# Side-chain replacements in a minibinder against a Haloferax larsenii DUF2795 protein

The target was a DUF2795 domain-containing protein from Haloferax larsenii, possibly a single domain of it: MKDAIKLSHLRAALQDISYPVERREAASAFDGVTVLMADGDADLGGLIRDCVTDEFADPMDLYYELHNAMPITALGEPGQSDGDA

The starting design was a 73-residue minibinder: SREEQRKRIENLRRAYDDLLKQRDEVENSGGRERYLYQIGYETQREAVKHFKAKVKPDEESRELLRLVDIALQ

Here is the predicted structure of the unmutated complex.
Amino acid sequence: MKDAIKLSHLRAALQDISYPVERREAASAFDGVTVLMADGDADLGGLIRDCVTDEFADPMDLYYELHNAMPITALGEPGQSDGDA
Amino acid sequence: SREEQRKRIENLRRAYDDLLKQRDEVENSGGRERYLYQIGYETQREAVKHFKAKVKPDEESRELLRLVDIALQ
């Protein structure tokens, strides 16, 4: 597994585990996987841990919960944070 | 099952509430920030469609599905 993934590849990465899955199990599975965002990097395991839902039925459930947990500044292109061009 | 349907309805309701909130955020934003809010809103529309497809129409879900359909127009 890559040390880092782009936000655009997040959906594919989430398919690497079995579903349904409990939030804590999903978070543990992705500890140490970095998501590259416009405003900086985040640990995927940590993002999952911060989700509201306790269980994810499929990878798109998890994906949309993660989207809702990220700040709007994360939605731009990677490398744009803090004015880098 | 009824438990799965209730969880699906709960997920859809939360996604719908978030969609309305993000729609308001787009309306209340401007400039570069509006662009970012609009990306989030468009993704939330996809999320609502995703969760809607999992909910079967029944007495408990009928009103929510109607509200969702209106919001997605």

The site centred on the target's helical stretch from M60 to N68, flanked by acidic D54 and D58 on one side and hydrophobic I72 and L75 on the other. Binder helix 2 lay against target Y64 and H67, while helix 1 made polar contacts with target T53, E65 and N68. All structures and outcomes described here were computed, and none was tested by experiment.

## 1. E46M

Binder E46, in helix 2, packed against target Y64. With E46M, predicted engagement of the target waned, and the replacement was dropped. The variant had no reliable pose, so contacts could not explain the decline.

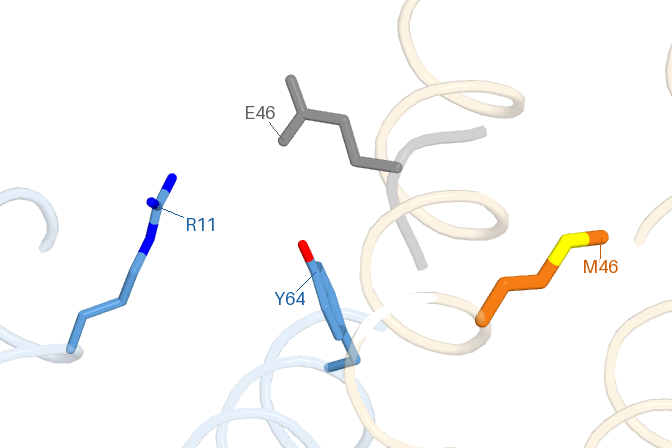
E46M overlaid on the earlier pose near target R11 and Y64, with the old side chain gray, the new one orange and target residues blue. These views use one predicted model apiece and draw its polar contacts as dashes; the discussion ignores those that don't recur across predictions.

## 2. H50W

Binder H50, in helix 2, touched target M60 and Y64 and hydrogen-bonded to target D61. H50W matched the starting design as a predicted binder and was not kept. Tryptophan, also an aromatic hydrogen-bond donor, preserved these contacts and reached target D58. The pose shifted, gaining contacts at target V52 and D54 but losing others at E65, N68 and I72, which may have balanced out.

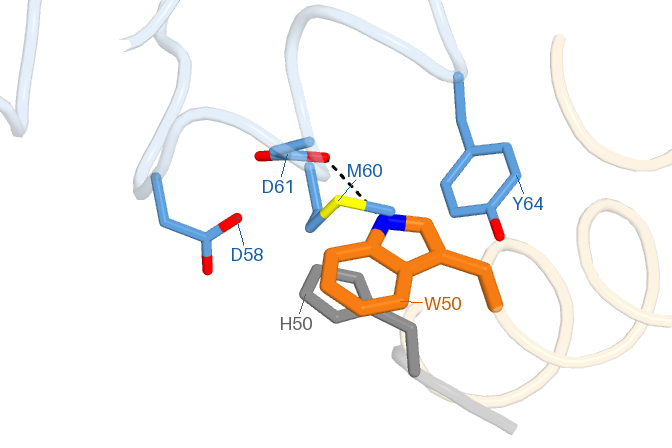
H50W beside target D58, M60, D61 and Y64.

## 3. R14A

Binder R14, in helix 1, hydrogen-bonded to target T53 and formed a salt bridge with target E65. R14A reduced predicted binding and was discarded. Its placement was uncertain, but alanine could supply neither interaction and probably lacked the reach this position needed.

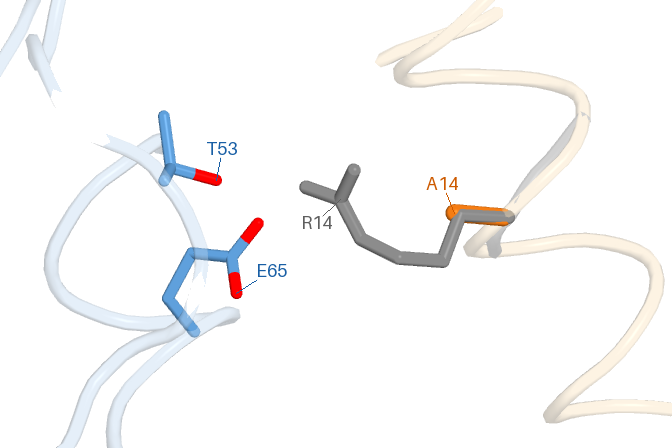
R14A overlaid on the earlier pose near target T53 and E65.

## 4. K54I

Binder K54, in helix 2, formed salt bridges with target D58 and D61. Set against the starting design, K54I was inferior in predicted binding and was rejected. No dependable pose emerged; a hydrophobic side chain presumably left these carboxylates without a partner.

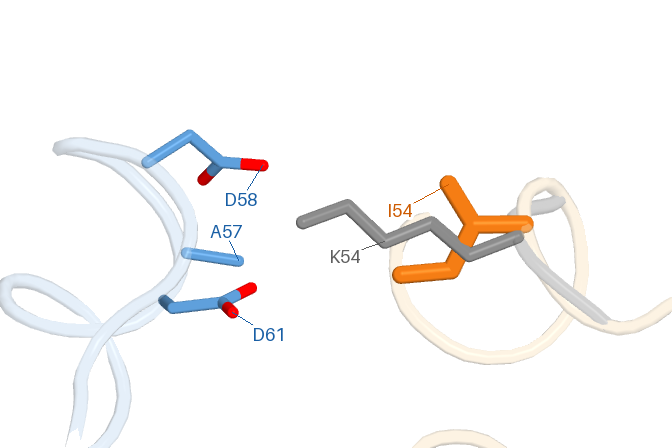
K54I overlaid on the earlier pose near target A57, D58 and D61.

## 5. K54N

K54N put a polar amide in place of the same salt-bridging lysine. Modelled engagement waned, so lysine stayed. The binding mode was again unresolved, but polarity alone seemed no substitute for lysine's charge and length.

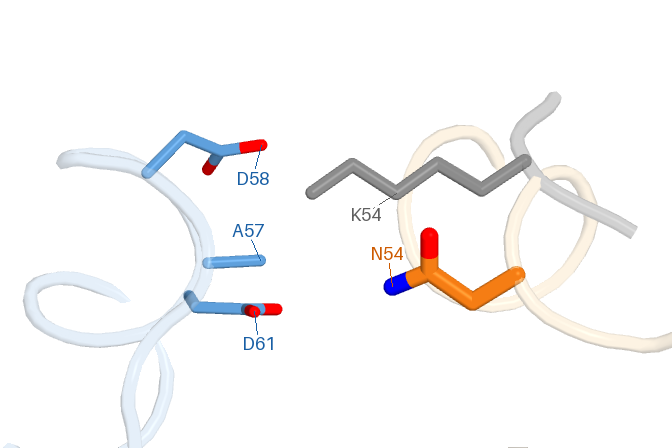
K54N beside target A57, D58 and D61.

## 6. K7A, R32Q and K54Y

K7A changed a helix 1 residue without steady target contact, R32Q a helix 2 residue hydrogen-bonded to target Q80, and K54Y the lysine facing target D58 and D61. The starting design remained the better predicted binder. The variant could not be placed reliably. Losing positive charge against an acidic surface was a plausible cause, though no replacement could be singled out.

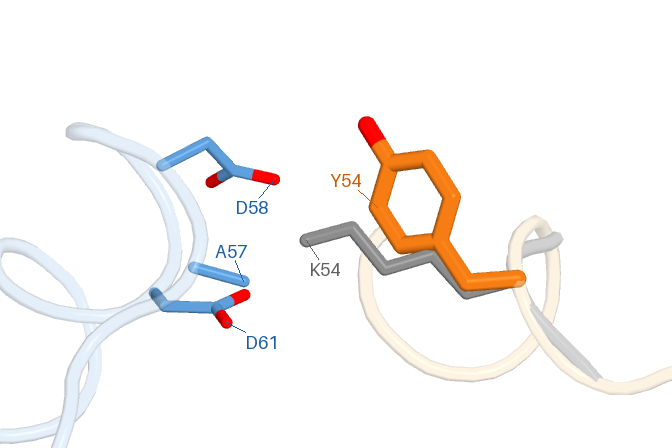
K54Y overlaid on the earlier pose near target A57, D58 and D61.

## 7. R14L, I39V and F51Y

R14L replaced the arginine contacting target T53 and E65. In helix 2, I39V shortened a residue grazing target L75, and F51Y added a hydroxyl to a ring resting on target Y64. Together they reduced predicted binding and were dropped. The pose was uncertain; losing the arginine may have contributed, as in step 3.

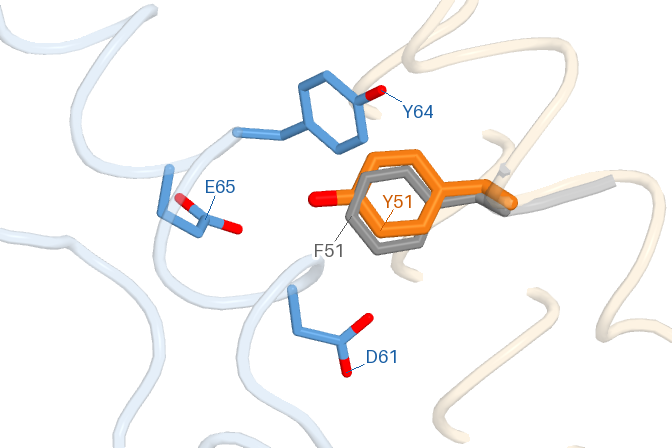
F51Y overlaid on the earlier pose near target D61, Y64 and E65.

## 8. Y37P, A47L and F51M

Y37P, A47L and F51M all fell in helix 2, where Y37 touched target I72, and A47 and F51 touched target Y64. Predicted binding was inferior, and the set was rejected. No convincing complex emerged. Proline may have disrupted the helix, or leucine crowded the target tyrosine.

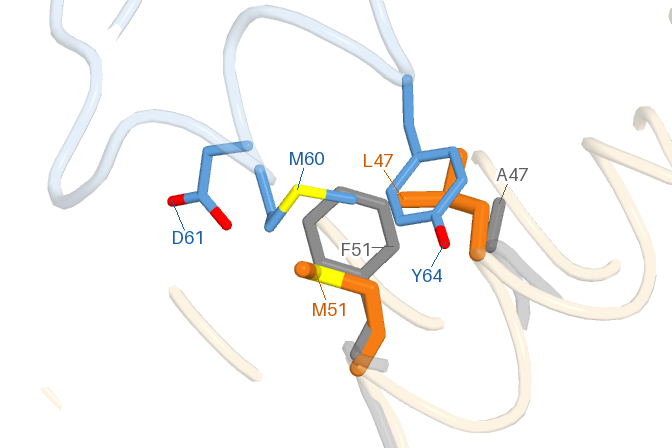
F51M and A47L overlaid on the earlier pose near target M60, D61 and Y64.

## 9. Q22Y

Binder Q22, in helix 1, only brushed target N68. With Q22Y, predicted engagement intensified, and this became the best design so far. Tyrosine packed against target H67, I72 and L75, probably covering nonpolar surface that glutamine had missed.

The pose shifted, bringing binder K7 to target V52 and D54, and binder N11 to target E65. The gain came despite lost polar links from binder R14, D18 and K54 to target E65, N68 and D58, respectively.

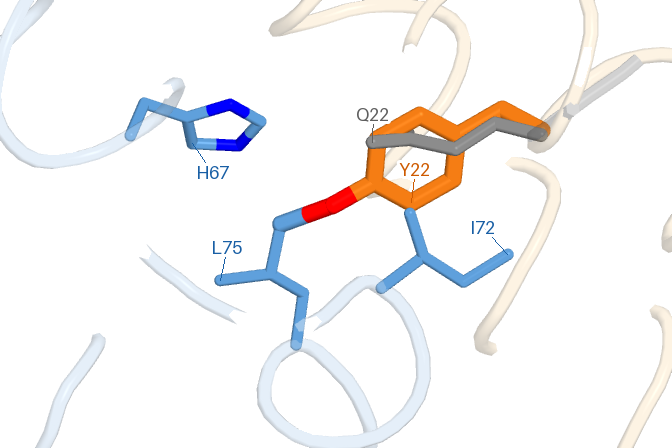
Q22Y beside target H67, I72 and L75, with the old binder overlaid on the new pose.

## 10. N11K

Binder N11, in helix 1, hydrogen-bonded to target T53 and N68 and touched target E65. N11K matched the best design so far in predicted binding and was not kept. Lysine touched target T53, bonded to the target E55 backbone and formed a salt bridge with target D61. However, the shifted pose took binder Y22 off target H67 and L75, perhaps cancelling the benefit.

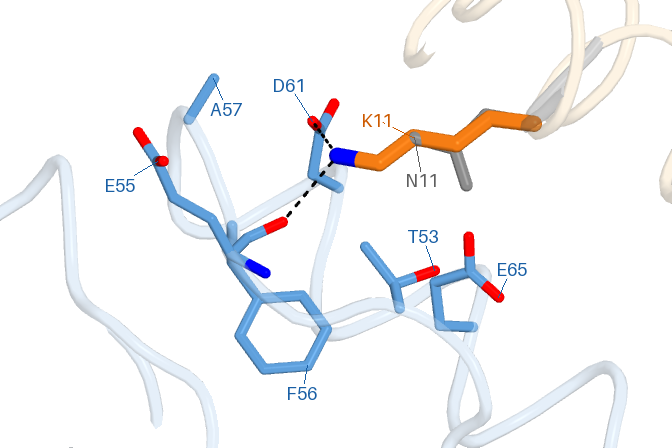
N11K beside target T53, E55, F56, A57, D61 and E65, with the old binder overlaid on the new pose.

## 11. Y22L, L36R and E46I

Y22L replaced the ring against target H67, I72 and L75. L36R changed a helix 2 residue touching target G76 and E77, and E46I one touching target Y64. The combination sharply reduced predicted binding and was discarded. No pose could be trusted, although losing the tyrosine gained in step 9 was one likely contributor.

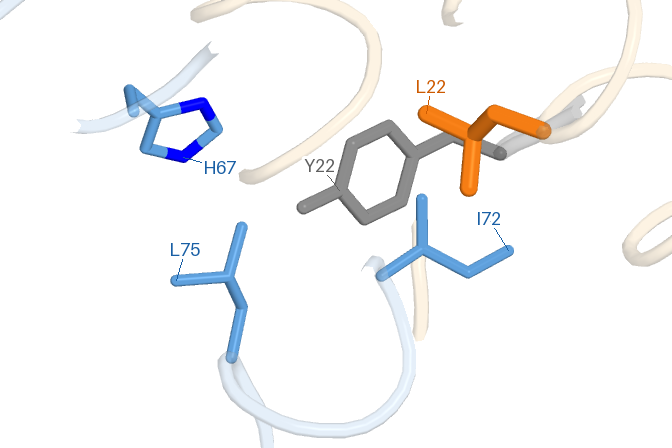
Y22L overlaid on the earlier pose near target H67, I72 and L75.

## 12. A15R, L36F and Y37S

A15R enlarged a helix 1 residue grazing target N68. L36F altered the contact with target G76 and E77, and Y37S removed a ring touching target I72 and T73. Predicted binding was inferior, so none was retained. The geometry was unresolved, but serine may have left target I72 less well covered.

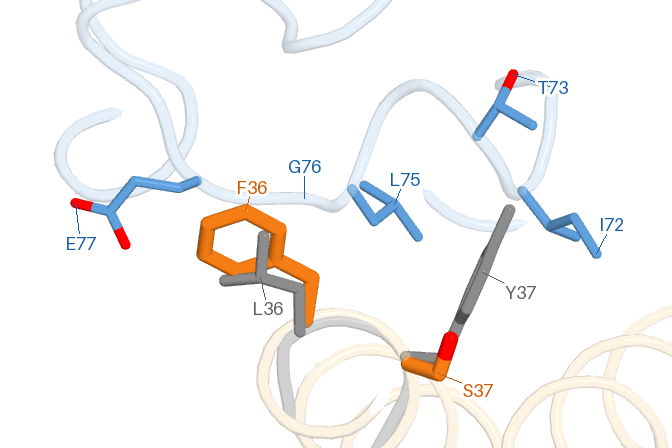
L36F and Y37S overlaid on the earlier pose near target I72, T73, L75, G76 and E77.

## 13. L36H

L36H alone replaced the leucine against target G76 and E77. Predicted engagement persisted essentially unchanged, and leucine stayed. Histidine touched only target G76, suggesting that the E77 contact mattered little.

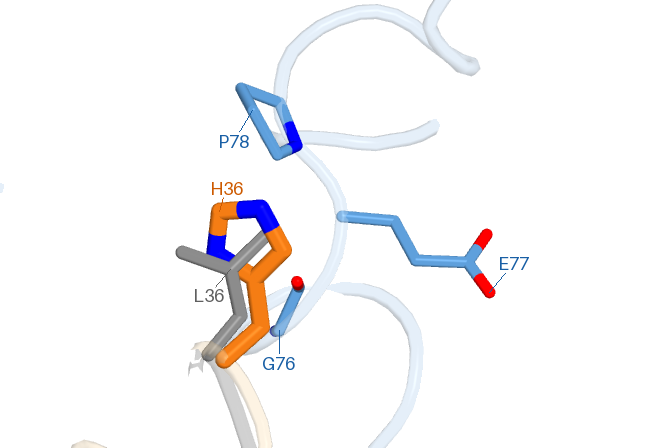
L36H beside target G76, E77 and P78.

## 14. E46S

E46S shortened the glutamate lying against target Y64. The variant matched the best design so far as a predicted binder and was not adopted. Serine still touched the tyrosine, so the charge appeared dispensable. Given step 1, polarity may have suited this position better than hydrophobic bulk, although the two backgrounds differed.

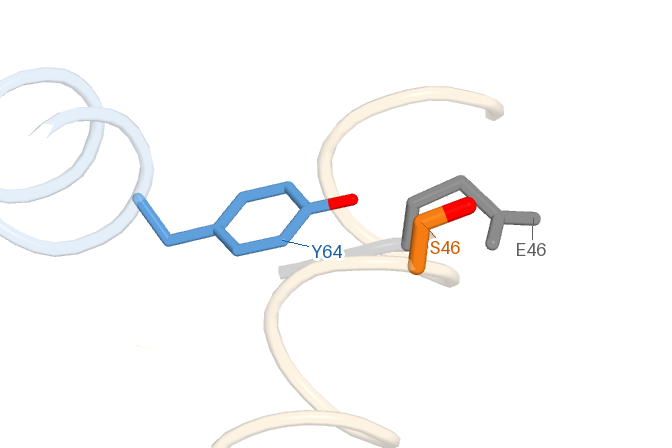
E46S beside target Y64.

## 15. D18L, E46H and F51Y

D18L changed a helix 1 residue lightly touching target H67, N68, M70 and I72. E46H and F51Y changed residues against target Y64, with F51 also touching target E65. The set greatly reduced predicted binding and was dropped. Without a reliable pose the cause remained open, though every combination altering F51 had fared worse.

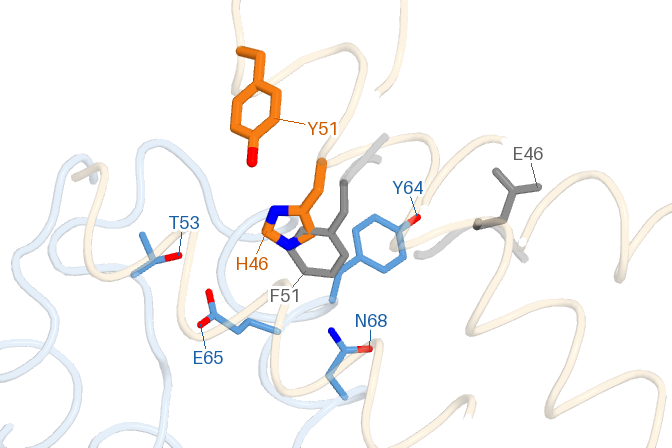
F51Y and E46H overlaid on the earlier pose near target T53, Y64, E65 and N68.

## 16. E4R, N11R and Y37W

E4R changed a helix 1 residue without steady target contact, N11R the asparagine contacting target T53, E65 and N68, and Y37W the ring on target I72 and T73. Predicted binding was superior, and all were carried forward. Binder R11 formed a salt bridge with target E65, W37 packed against target I72, and R4 still made no steady contact.

In the shifted pose, binder R14 regained target E65, and binder L36 and I39 met target I72 and L75. Binder K7 lost its contacts, and Y22 left target H67. Charge complementarity and hydrophobic packing may both have helped, but no replacement was tested alone.

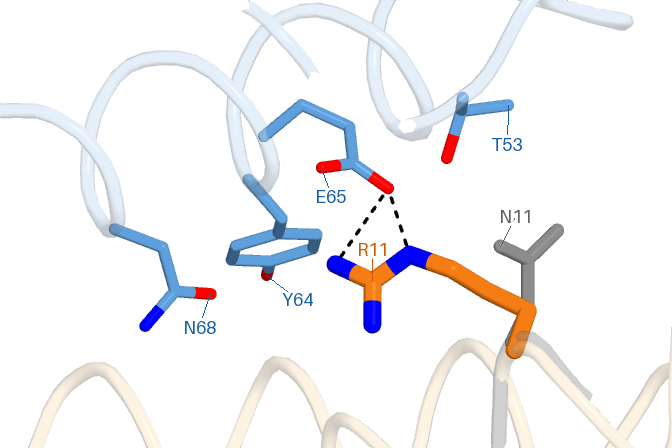
N11R beside target T53, Y64, E65 and N68, with the old binder overlaid on the new pose.

## 17. G40K

Binder G40, in helix 2, made only glancing contact with target H67 and L75. With G40K, predicted engagement intensified greatly, giving a new best design so far. Lysine packed against target I72 and L75 and hydrogen-bonded to the backbone of target H67, N68 and M70. Its hydrocarbon stem probably filled empty space while its amino group satisfied carbonyls at the end of a target helix.

Elsewhere, binder R11 switched its salt bridge from target E65 to D61, and binder K7 regained target D54. Binder Y22 bonded to the target N68 backbone, while binder Q44 lost its bond to that residue.

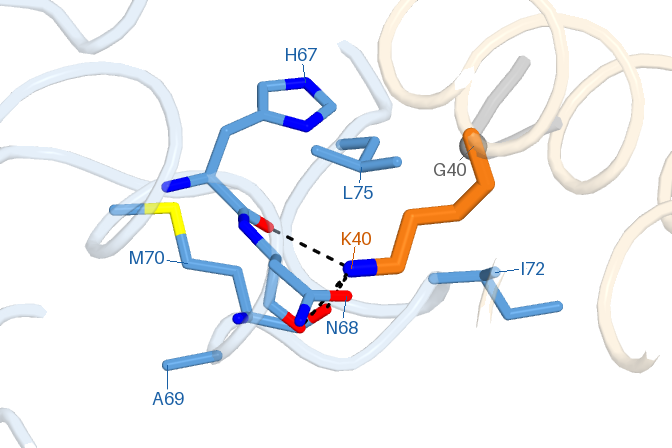
G40K beside target H67, N68, A69, M70, I72 and L75.

## 18. R14N, I39V and H50T

R14N and I39V shortened residues now touching target V52 and L75, respectively. H50T replaced the histidine bonded to target D58 and D61 and packed against M60 and Y64. The best design so far remained much the better predicted binder. Binder N14 had no steady contact, V39 still touched target L75, and T50 kept only target Y64. The contacts lost at positions 14 and 50 offered the likeliest explanation.

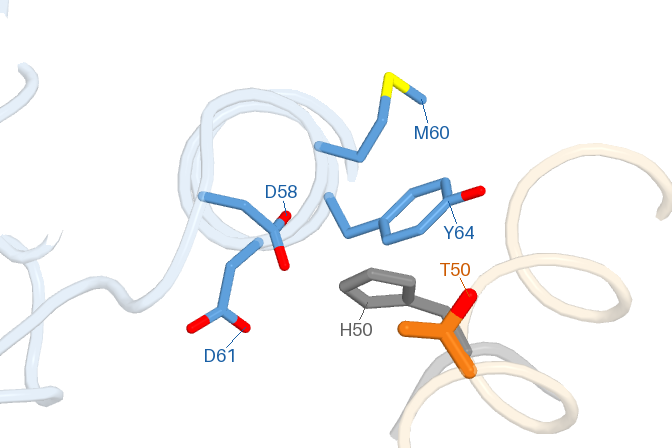
H50T beside target D58, M60, D61 and Y64.

## 19. H50I

H50I alone replaced that histidine, with its contacts to target D58, M60, D61 and Y64. It sharply reduced predicted binding and was rejected. Isoleucine touched only target Y64. Since tryptophan had been tolerated earlier, the position apparently needed a ring able to reach target M60 and donate a hydrogen bond to the aspartates.

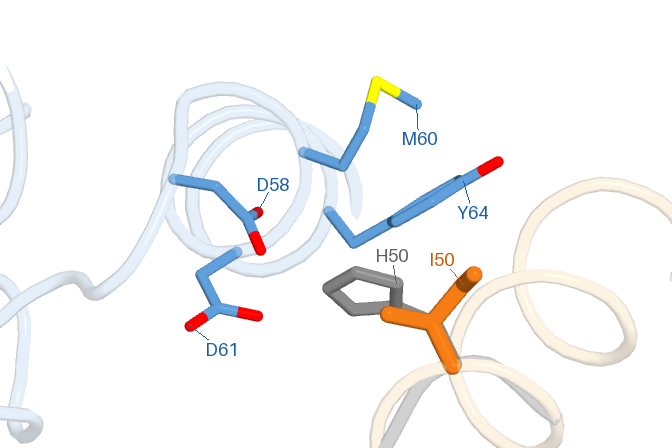
H50I beside target D58, M60, D61 and Y64.

## The final design and what the target favored

The best design overall, from step 17, carried E4R, N11R, Q22Y, Y37W and G40K: SRERQRKRIERLRRAYDDLLKYRDEVENSGGRERYLWQIKYETQREAVKHFKAKVKPDEESRELLRLVDIALQ

Its interface was modelled with confidence, and its predicted binding far exceeded that of the starting design.

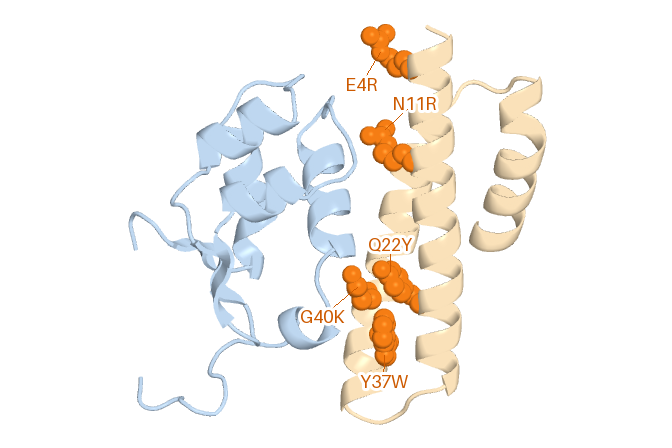
The final complex, with the target pale blue, the binder pale orange and side chains differing from the start as orange spheres.

Around target H67 to L75, the predictions favored lysine at binder position 40, combining backbone hydrogen bonds with nonpolar packing, and tyrosine at 22, which finally bonded to target N68. Binder L36, W37 and I39 supplied hydrophobic cover for target I72 and L75. Binder T43, E46, A47 and F51 surrounded target Y64, with serine tolerated at 46.

At target D54, D58 and D61, the predictions favored an aromatic hydrogen-bond donor at binder position 50 and lysine at 54, accompanied by basic residues at 7 and 11. They weighed against neutralizing binder K54, shortening R14, and placing aliphatic side chains at 46 or 50.